# Editing a minibinder against 8-oxo-dGTP diphosphatase

Our target is an 8-oxo-dGTP diphosphatase from Gracilimonas, or possibly one domain of it.

Target sequence: MSGERLTGKVRLRACGLLIEDGKLLLVELHSPVNKAWTWLPPGGGVEFGETLEEALVREFKEETGLVISVDDRVKVNEVITPKIHAVEFYFRVKRERGQLGLGSDPELEEDKQLLRNIDFFTREELKNMTVAPDFLFELDF

Our starting binder, 67 residues in three helices: HETWEEIDDRMFEKAEEFQEKFGIDLDDEIIIFFREAQDGNGKPTKEELEAMIDIIDELEEEEEAKQ

Computed backbone of the complex, before any changes:
């Protein structure tokens, strides 16, 4: 049919729930749905040859600058459309070392920084934000 | 006159061209985009698909400016 296939294969994503001092770490992604910025846990796609934990550690470092350890799996989520088949795994994680760097510095290049930001939020703060996925509102922290 | 399916096809074609050209993966952004629409008990509107295409075009401009 059409020439492009981002899709046609199962994609795995590993995402981390870092909770410190009663706050959950989220990154901000500009979402075209409702023209709003959406906050979500750090994470990303598993590369061939990686375990879920290896992918999560790599993605967390790339997105947040933090080195983490991976604890228990909290949730499995599926996104299935005619063109997309993704399975997402959410794990509790702990910071082993590092400081938040990228995306949390307001003095960085504005156009690129506005596409990704990073911060910690209380459960109460989530109620006033666009946050995904919905199970985060049920998460105890 | 584009149908929803034609705009959807164009969005995926744009994403694939971007990934091939710059070696940058957009799968996460696209998966999240569709997940948000499914949470709303529907699929993206034509306007939302066009907005995603616009975002990919903006990313392309940013990447070209680096080269």

The target's site is a stretch of strands carrying Arg11, Arg13 and Val79, bordered by loops bearing Pro32, Val33 and Lys83. The binder lays helix 2 across the strands, with helices 1 and 3 at the edges. Every structure and binding effect here is a model prediction, and experiments might show otherwise.

## Helix 2 and its neighbours

Round 1 combines p.Phe34Trp, p.Glu36Arg and p.Ala51Tyr. The binder's Phe34 rests on target Thr81 and Ile84, Glu36 meets target Val33 and Thr38, and Ala51 grazes target Pro32. Predicted affinity is far lower, so we keep the starting design. No reliable pose emerges. Crowding is plausible, since every side chain grows, but we cannot single one out.

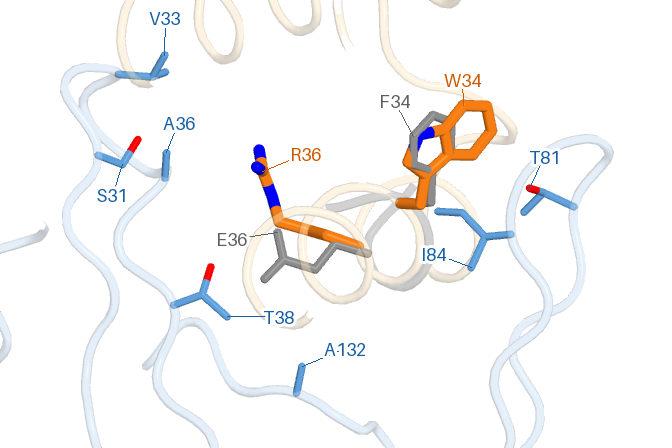
Here are p.Glu36Arg and p.Phe34Trp near target Val33, Thr38, Thr81 and Ile84, with old side chains gray, new ones orange and target residues blue. Throughout, dashed lines are the polar contacts of just the one model drawn; the description keeps to bonds found in a majority of the models.

Round 2 makes p.Asp39Glu, where the binder's aspartate sits near a like charge, target Asp134. The modelled interaction gets stronger, and this becomes the current lead. Glu39 packs against target Pro133 and Asp134 and hydrogen-bonds to the latter's backbone. The like charges remain close, so the extra reach probably helps by adding contacts.

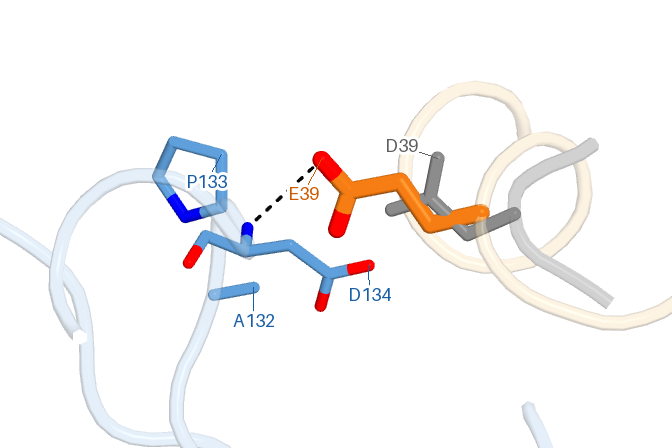
The edit p.Asp39Glu is shown beside target Ala132, Pro133 and Asp134.

Round 3 brings p.Glu16Asp, p.Glu29Tyr and p.Glu48Asp. The binder's Glu16 brushes target Arg5 and Thr7, Glu29 lies against target Leu114, and Glu48 touches target Val33 while bonding to the Asn34 backbone. This is a predicted gain, and all three carry forward. Tyr29 spreads over target Leu29, His30, Pro32 and Leu114 and hydrogen-bonds to the His30 backbone. Asp16 packs on target Arg5, and Asp48 keeps the backbone bond. An aromatic ring should suit that largely nonpolar patch, though this round cannot apportion credit.

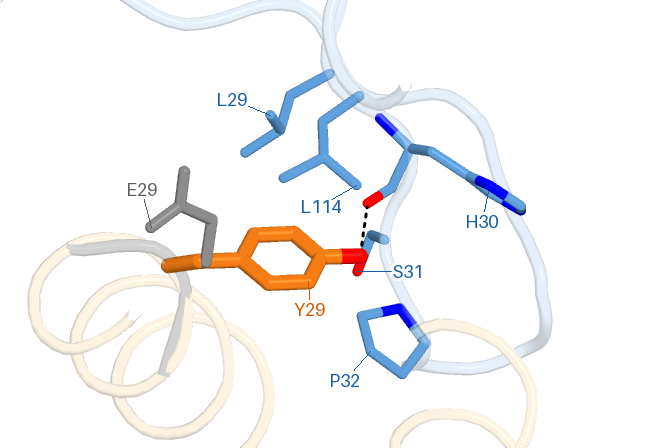
Target Leu29, His30, Pro32 and Leu114 surround p.Glu29Tyr.

Round 4 tries p.Asp8Glu, p.Phe34Tyr and p.Gly40Lys. The binder's Asp8 forms a salt bridge with target Lys83, Phe34 still rests on target Thr81 and Ile84, and Gly40 has no lasting partner. Predicted affinity is higher, so the current lead takes all three. Glu8 trades the bridge for packing, Tyr34 keeps the same neighbours, and Lys40 reaches target Val33, hydrogen-bonding to its backbone. That added contact may help, but it is not isolated.

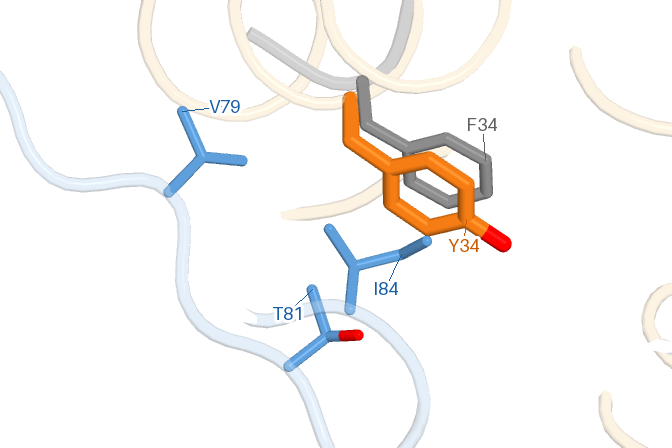
We see p.Phe34Tyr with target Val79, Thr81 and Ile84.

Round 5 makes p.Arg35Ala, p.Glu36Met and p.Asn41His. The binder's Arg35 packs on target Val79 and Pro133, bridges to Glu88 and bonds to Tyr90, but lies near the positive Arg13. Binder Glu36 bonds to target Ser31 and touches Val33, while Asn41 has no steady contact. The result is expected to be a stronger binder and becomes the current lead. Ala35 and His41 make only glancing contact, Met36 settles against target Thr38 and Ala132, and Lys40 loses its backbone bond. Less repulsion and new nonpolar packing may together outweigh the lost polar contacts.

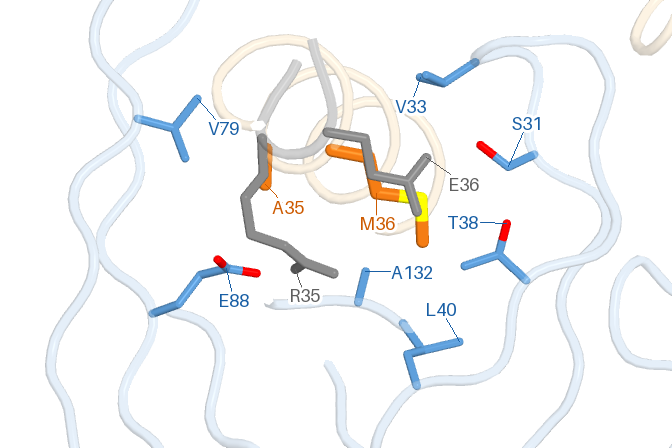
The edits p.Arg35Ala and p.Glu36Met appear with target Thr38, Val79, Glu88 and Ala132.

## The flanking helices

Round 6 combines p.Glu8Val, p.Met52Arg and p.Ile55Asp. The binder's Glu8 leans on target Lys83, Met52 and Ile55 both cover target Pro32, and Ile55 also meets His30. We get a large predicted loss and discard the edits. The model cannot place this variant with confidence. Burying charges against a proline ring would be costly, though the valine may contribute too.

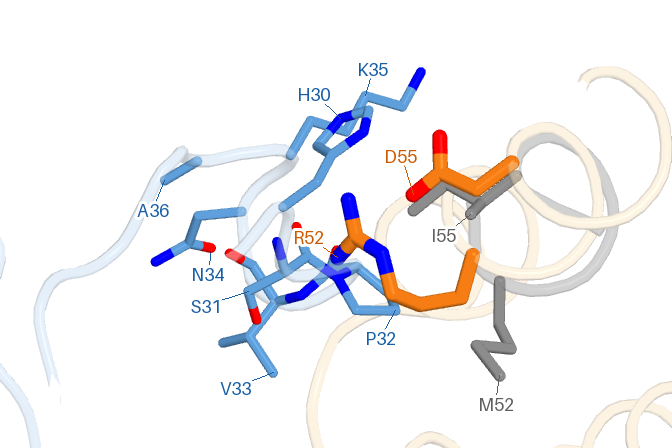
With the variant laid onto the earlier design's pose, p.Ile55Asp and p.Met52Arg are drawn near target His30 and Pro32.

Round 7 is p.Glu20Asp, at a helix 1 position with no regular target contact. Predicted affinity is essentially unchanged, and the current lead stays. Asp20 gains a salt bridge to target Arg5, while binder Asp25 and Asp27 lose theirs. The arginine seems merely to change partners.

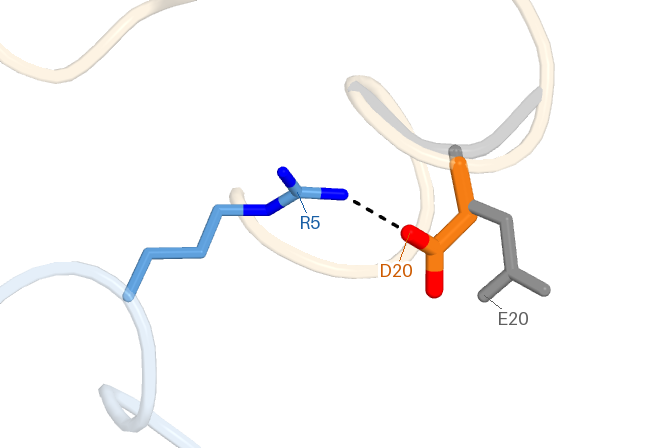
The edit p.Glu20Asp is shown with target Arg5.

## Around the target's Pro32

Round 8 makes p.Phe33Trp, where the binder's phenylalanine packs against target Pro32 and Val33. The modelled interaction gets weaker, so Phe33 stays. Tryptophan keeps Pro32, leaves Val33, reaches target Leu114 and bonds to the His30 backbone. Meanwhile binder Tyr29 loses its own bond there, and Asp48 loses its bond to target Asn34. The larger ring apparently competes with its neighbours.

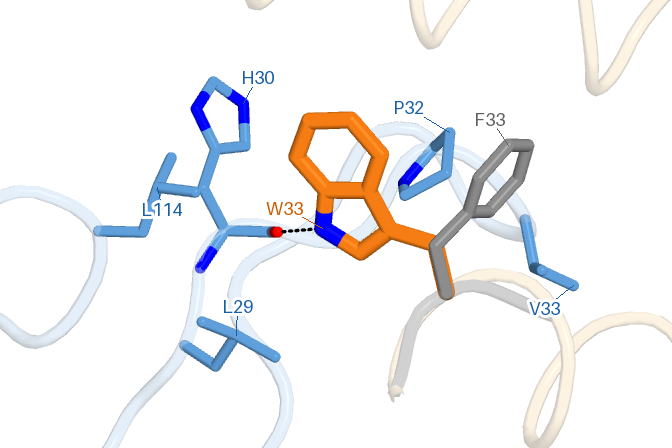
Target His30, Pro32, Val33 and Leu114 frame p.Phe33Trp.

Round 9 edits helix 3 with p.Asp48Phe, p.Ile55Ala and p.Glu62Leu. The binder's Asp48 bonds to the target's Asn34 backbone, Ile55 covers target His30 and Pro32, and Glu62 skims target Asp111. This variant is expected to be a much weaker binder and is set aside. Phe48 and Ala55 touch target Pro32, and Leu62 finds target Trp37. Those contacts probably cannot replace the lost hydrogen bond and His30 packing.

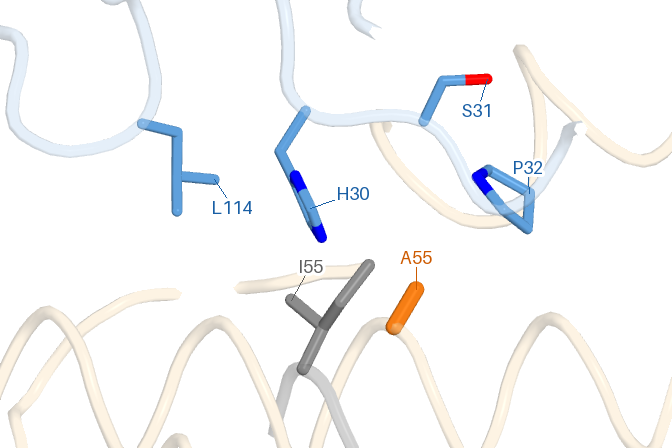
We see p.Ile55Ala beside target His30 and Pro32.

## The central strands and the Arg5 edge

Round 10 is p.Ala35Ile. The binder's alanine only just reaches target Asn77, Val79 and Glu88. Predicted affinity is lower, and we keep alanine. Ile35 packs on target Val79 and Glu88, so added contact alone does not explain the result. Perhaps a bulky side chain is awkward here, which would also fit the earlier gain when arginine left.

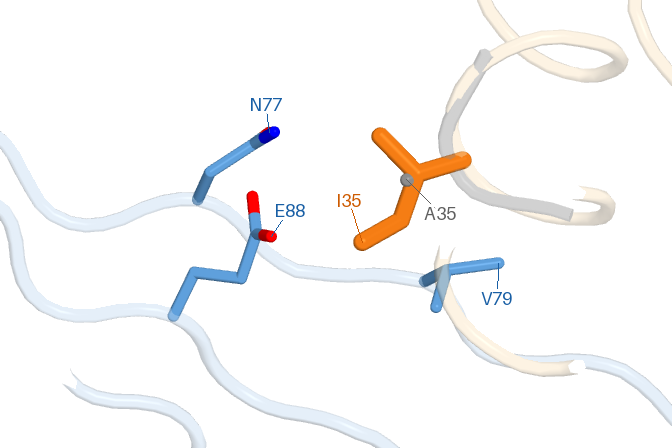
The edit p.Ala35Ile faces target Asn77, Val79 and Glu88.

Round 11 combines p.His1Asn, p.Gln19Glu and p.Asp25Pro. The binder's His1 has no settled contact, Gln19 packs and hydrogen-bonds with target Arg5, and Asp25 forms a salt bridge with it. The modelled interaction holds about level, leaving the current lead in place. Glu19 now bridges to target Arg5, Pro25 hardly touches it, and Asn1 stays free. One bridge seems to substitute for another.

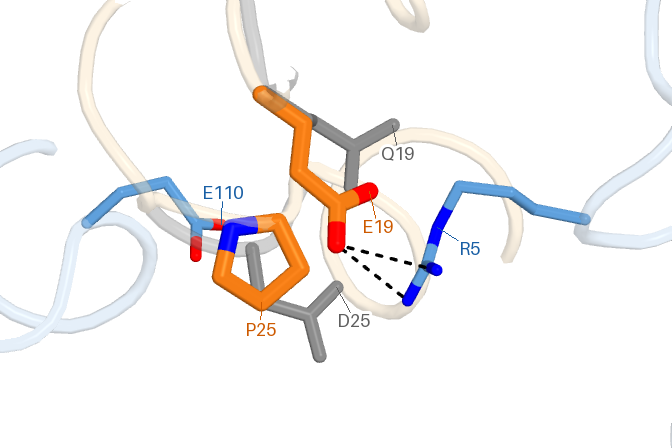
Here p.Gln19Glu and p.Asp25Pro appear with target Arg5 and Glu110.

## The first turns of helix 2

Round 12 brings p.Asp28Ala, p.Tyr29Phe and p.Phe33Trp. The binder's Asp28 bridges to target Arg13 and bonds to the Gly45 backbone. Tyr29 covers target Leu29, Pro32 and Leu114 and bonds to the His30 backbone, while Phe33 meets target Pro32 and Val33. The predicted loss is large, and nothing carries forward. Ala28 gives up its polar contacts, Phe29 loses the bond and Pro32, and Trp33 sits as in round 8. Tryptophan alone cost less, so the other edits probably add to the loss.

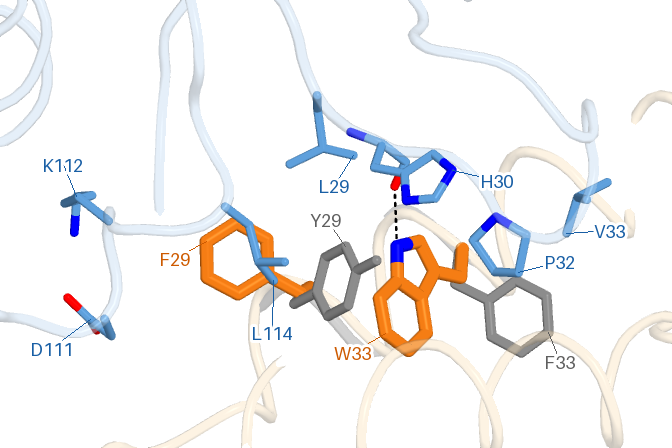
The edits p.Tyr29Phe and p.Phe33Trp are drawn among target Leu29, His30, Pro32, Val33 and Leu114.

Round 13 makes p.Tyr29His alone, replacing that same ring and its bond to the target's His30 backbone. The modelled interaction gets much weaker, so tyrosine stays. His29 keeps the bond and still touches target Leu29 and Leu114, but misses Pro32. The hydrogen bond appears insufficient without tyrosine's broader packing.

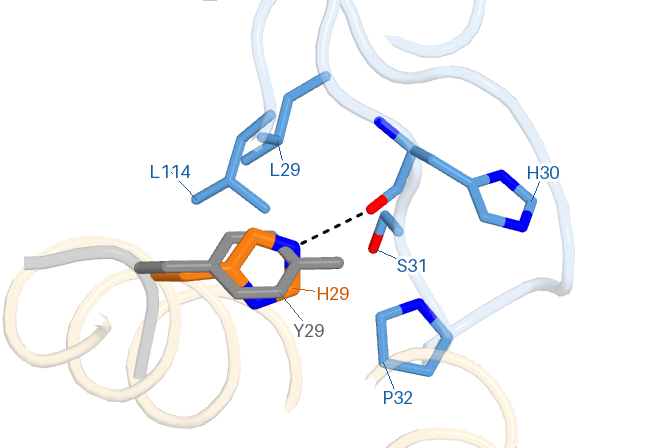
Target Leu29, His30, Pro32 and Leu114 are shown around p.Tyr29His.

Round 14 tries p.Glu13Thr, p.Tyr29Trp and p.Ile32Leu. The binder's Glu13 grazes target Ser2, Tyr29 sits as before, and Ile32 nestles against target Arg13, Leu29 and Leu40. Predicted affinity is far lower, and the edits are dropped. Trp29 keeps the backbone bond but also misses target Pro32, Leu32 loses target Leu40, and Thr13 remains peripheral. Shape seems to matter at one or both helix 2 positions.

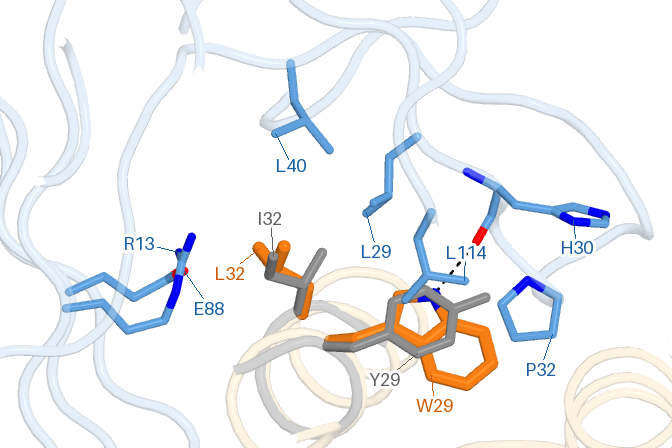
We see p.Tyr29Trp and p.Ile32Leu with target Arg13, Leu29, Pro32, Leu40 and Leu114.

## Along helices 3 and 2

Round 15 is p.Glu58Asp, at a binder position without a steady target partner. Predicted affinity hardly moves, and we retain the current lead. Asp58 finds no partner either, which probably explains the indifference.

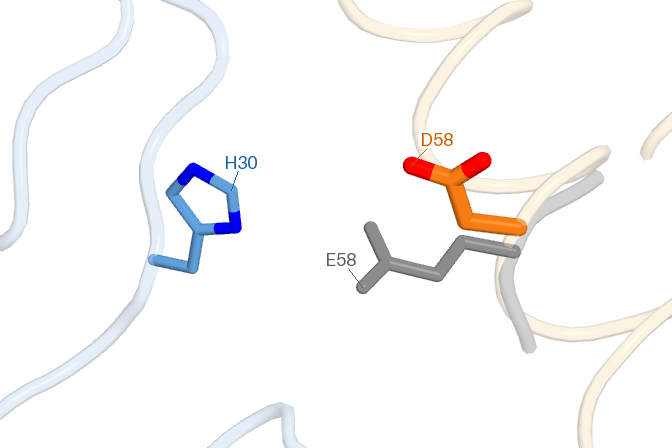
The edit p.Glu58Asp is drawn with target His30.

Round 16 combines p.Ile31Trp, p.Gln38Val and p.Glu39Tyr. The binder's Ile31 fits against target Arg11, Arg13 and Ala86, while Gln38 and Glu39 bond to the backbones of target Glu78 and Asp134, respectively. We expect a much weaker binder and leave these edits behind. No trustworthy pose is found. Tryptophan may overfill its space, and the backbone bonds may be missed, but we cannot separate these effects.

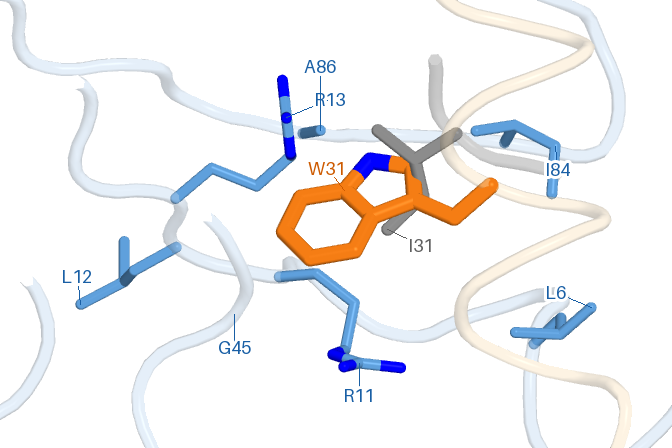
Target Arg11, Arg13, Ile84 and Ala86 surround p.Ile31Trp.

## What this target wants

The best design comes from round 5 and carries every edit from rounds 2 through 5. Its interface is confidently modelled, and its predicted affinity is far higher than the start's.

Final sequence: HETWEEIEDRMFEKADEFQEKFGIDLDDYIIIFYAMAQEKHGKPTKEDLEAMIDIIDELEEEEEAKQ

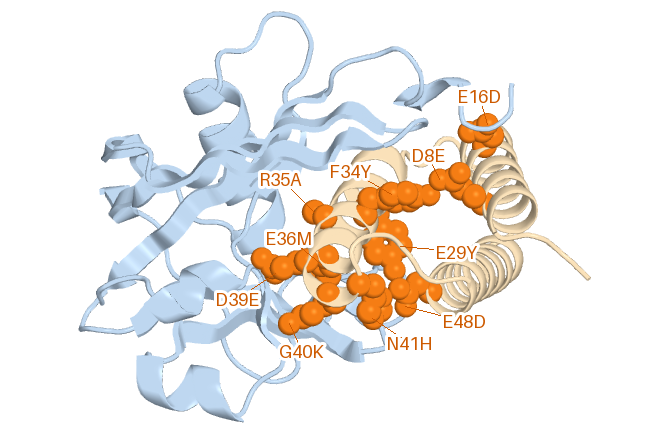
The whole final complex shows the target in pale blue and the binder in pale orange, with side chains that differ from the start as orange spheres.

The predictions favor an interface carried by the binder's helix 2. Single edits support tyrosine over histidine at 29, phenylalanine over tryptophan at 33, alanine over isoleucine at 35, and glutamate over aspartate at 39.

Grouped edits suggest, less firmly, keeping binder Asp28 against target Arg13, isoleucines at 31 and 32, Tyr34 against target Thr81 and Ile84, and methionine at 36. They also favor nonpolar binder Met52 and Ile55 over target Pro32, with Gln38 and Asp48 bonding to the target's backbone.

Avoid oversized rings in the middle of helix 2 and charges against target Pro32. Rearranging the acids around target Arg5 brings little predicted benefit, and more contact does not always mean a stronger modelled interaction.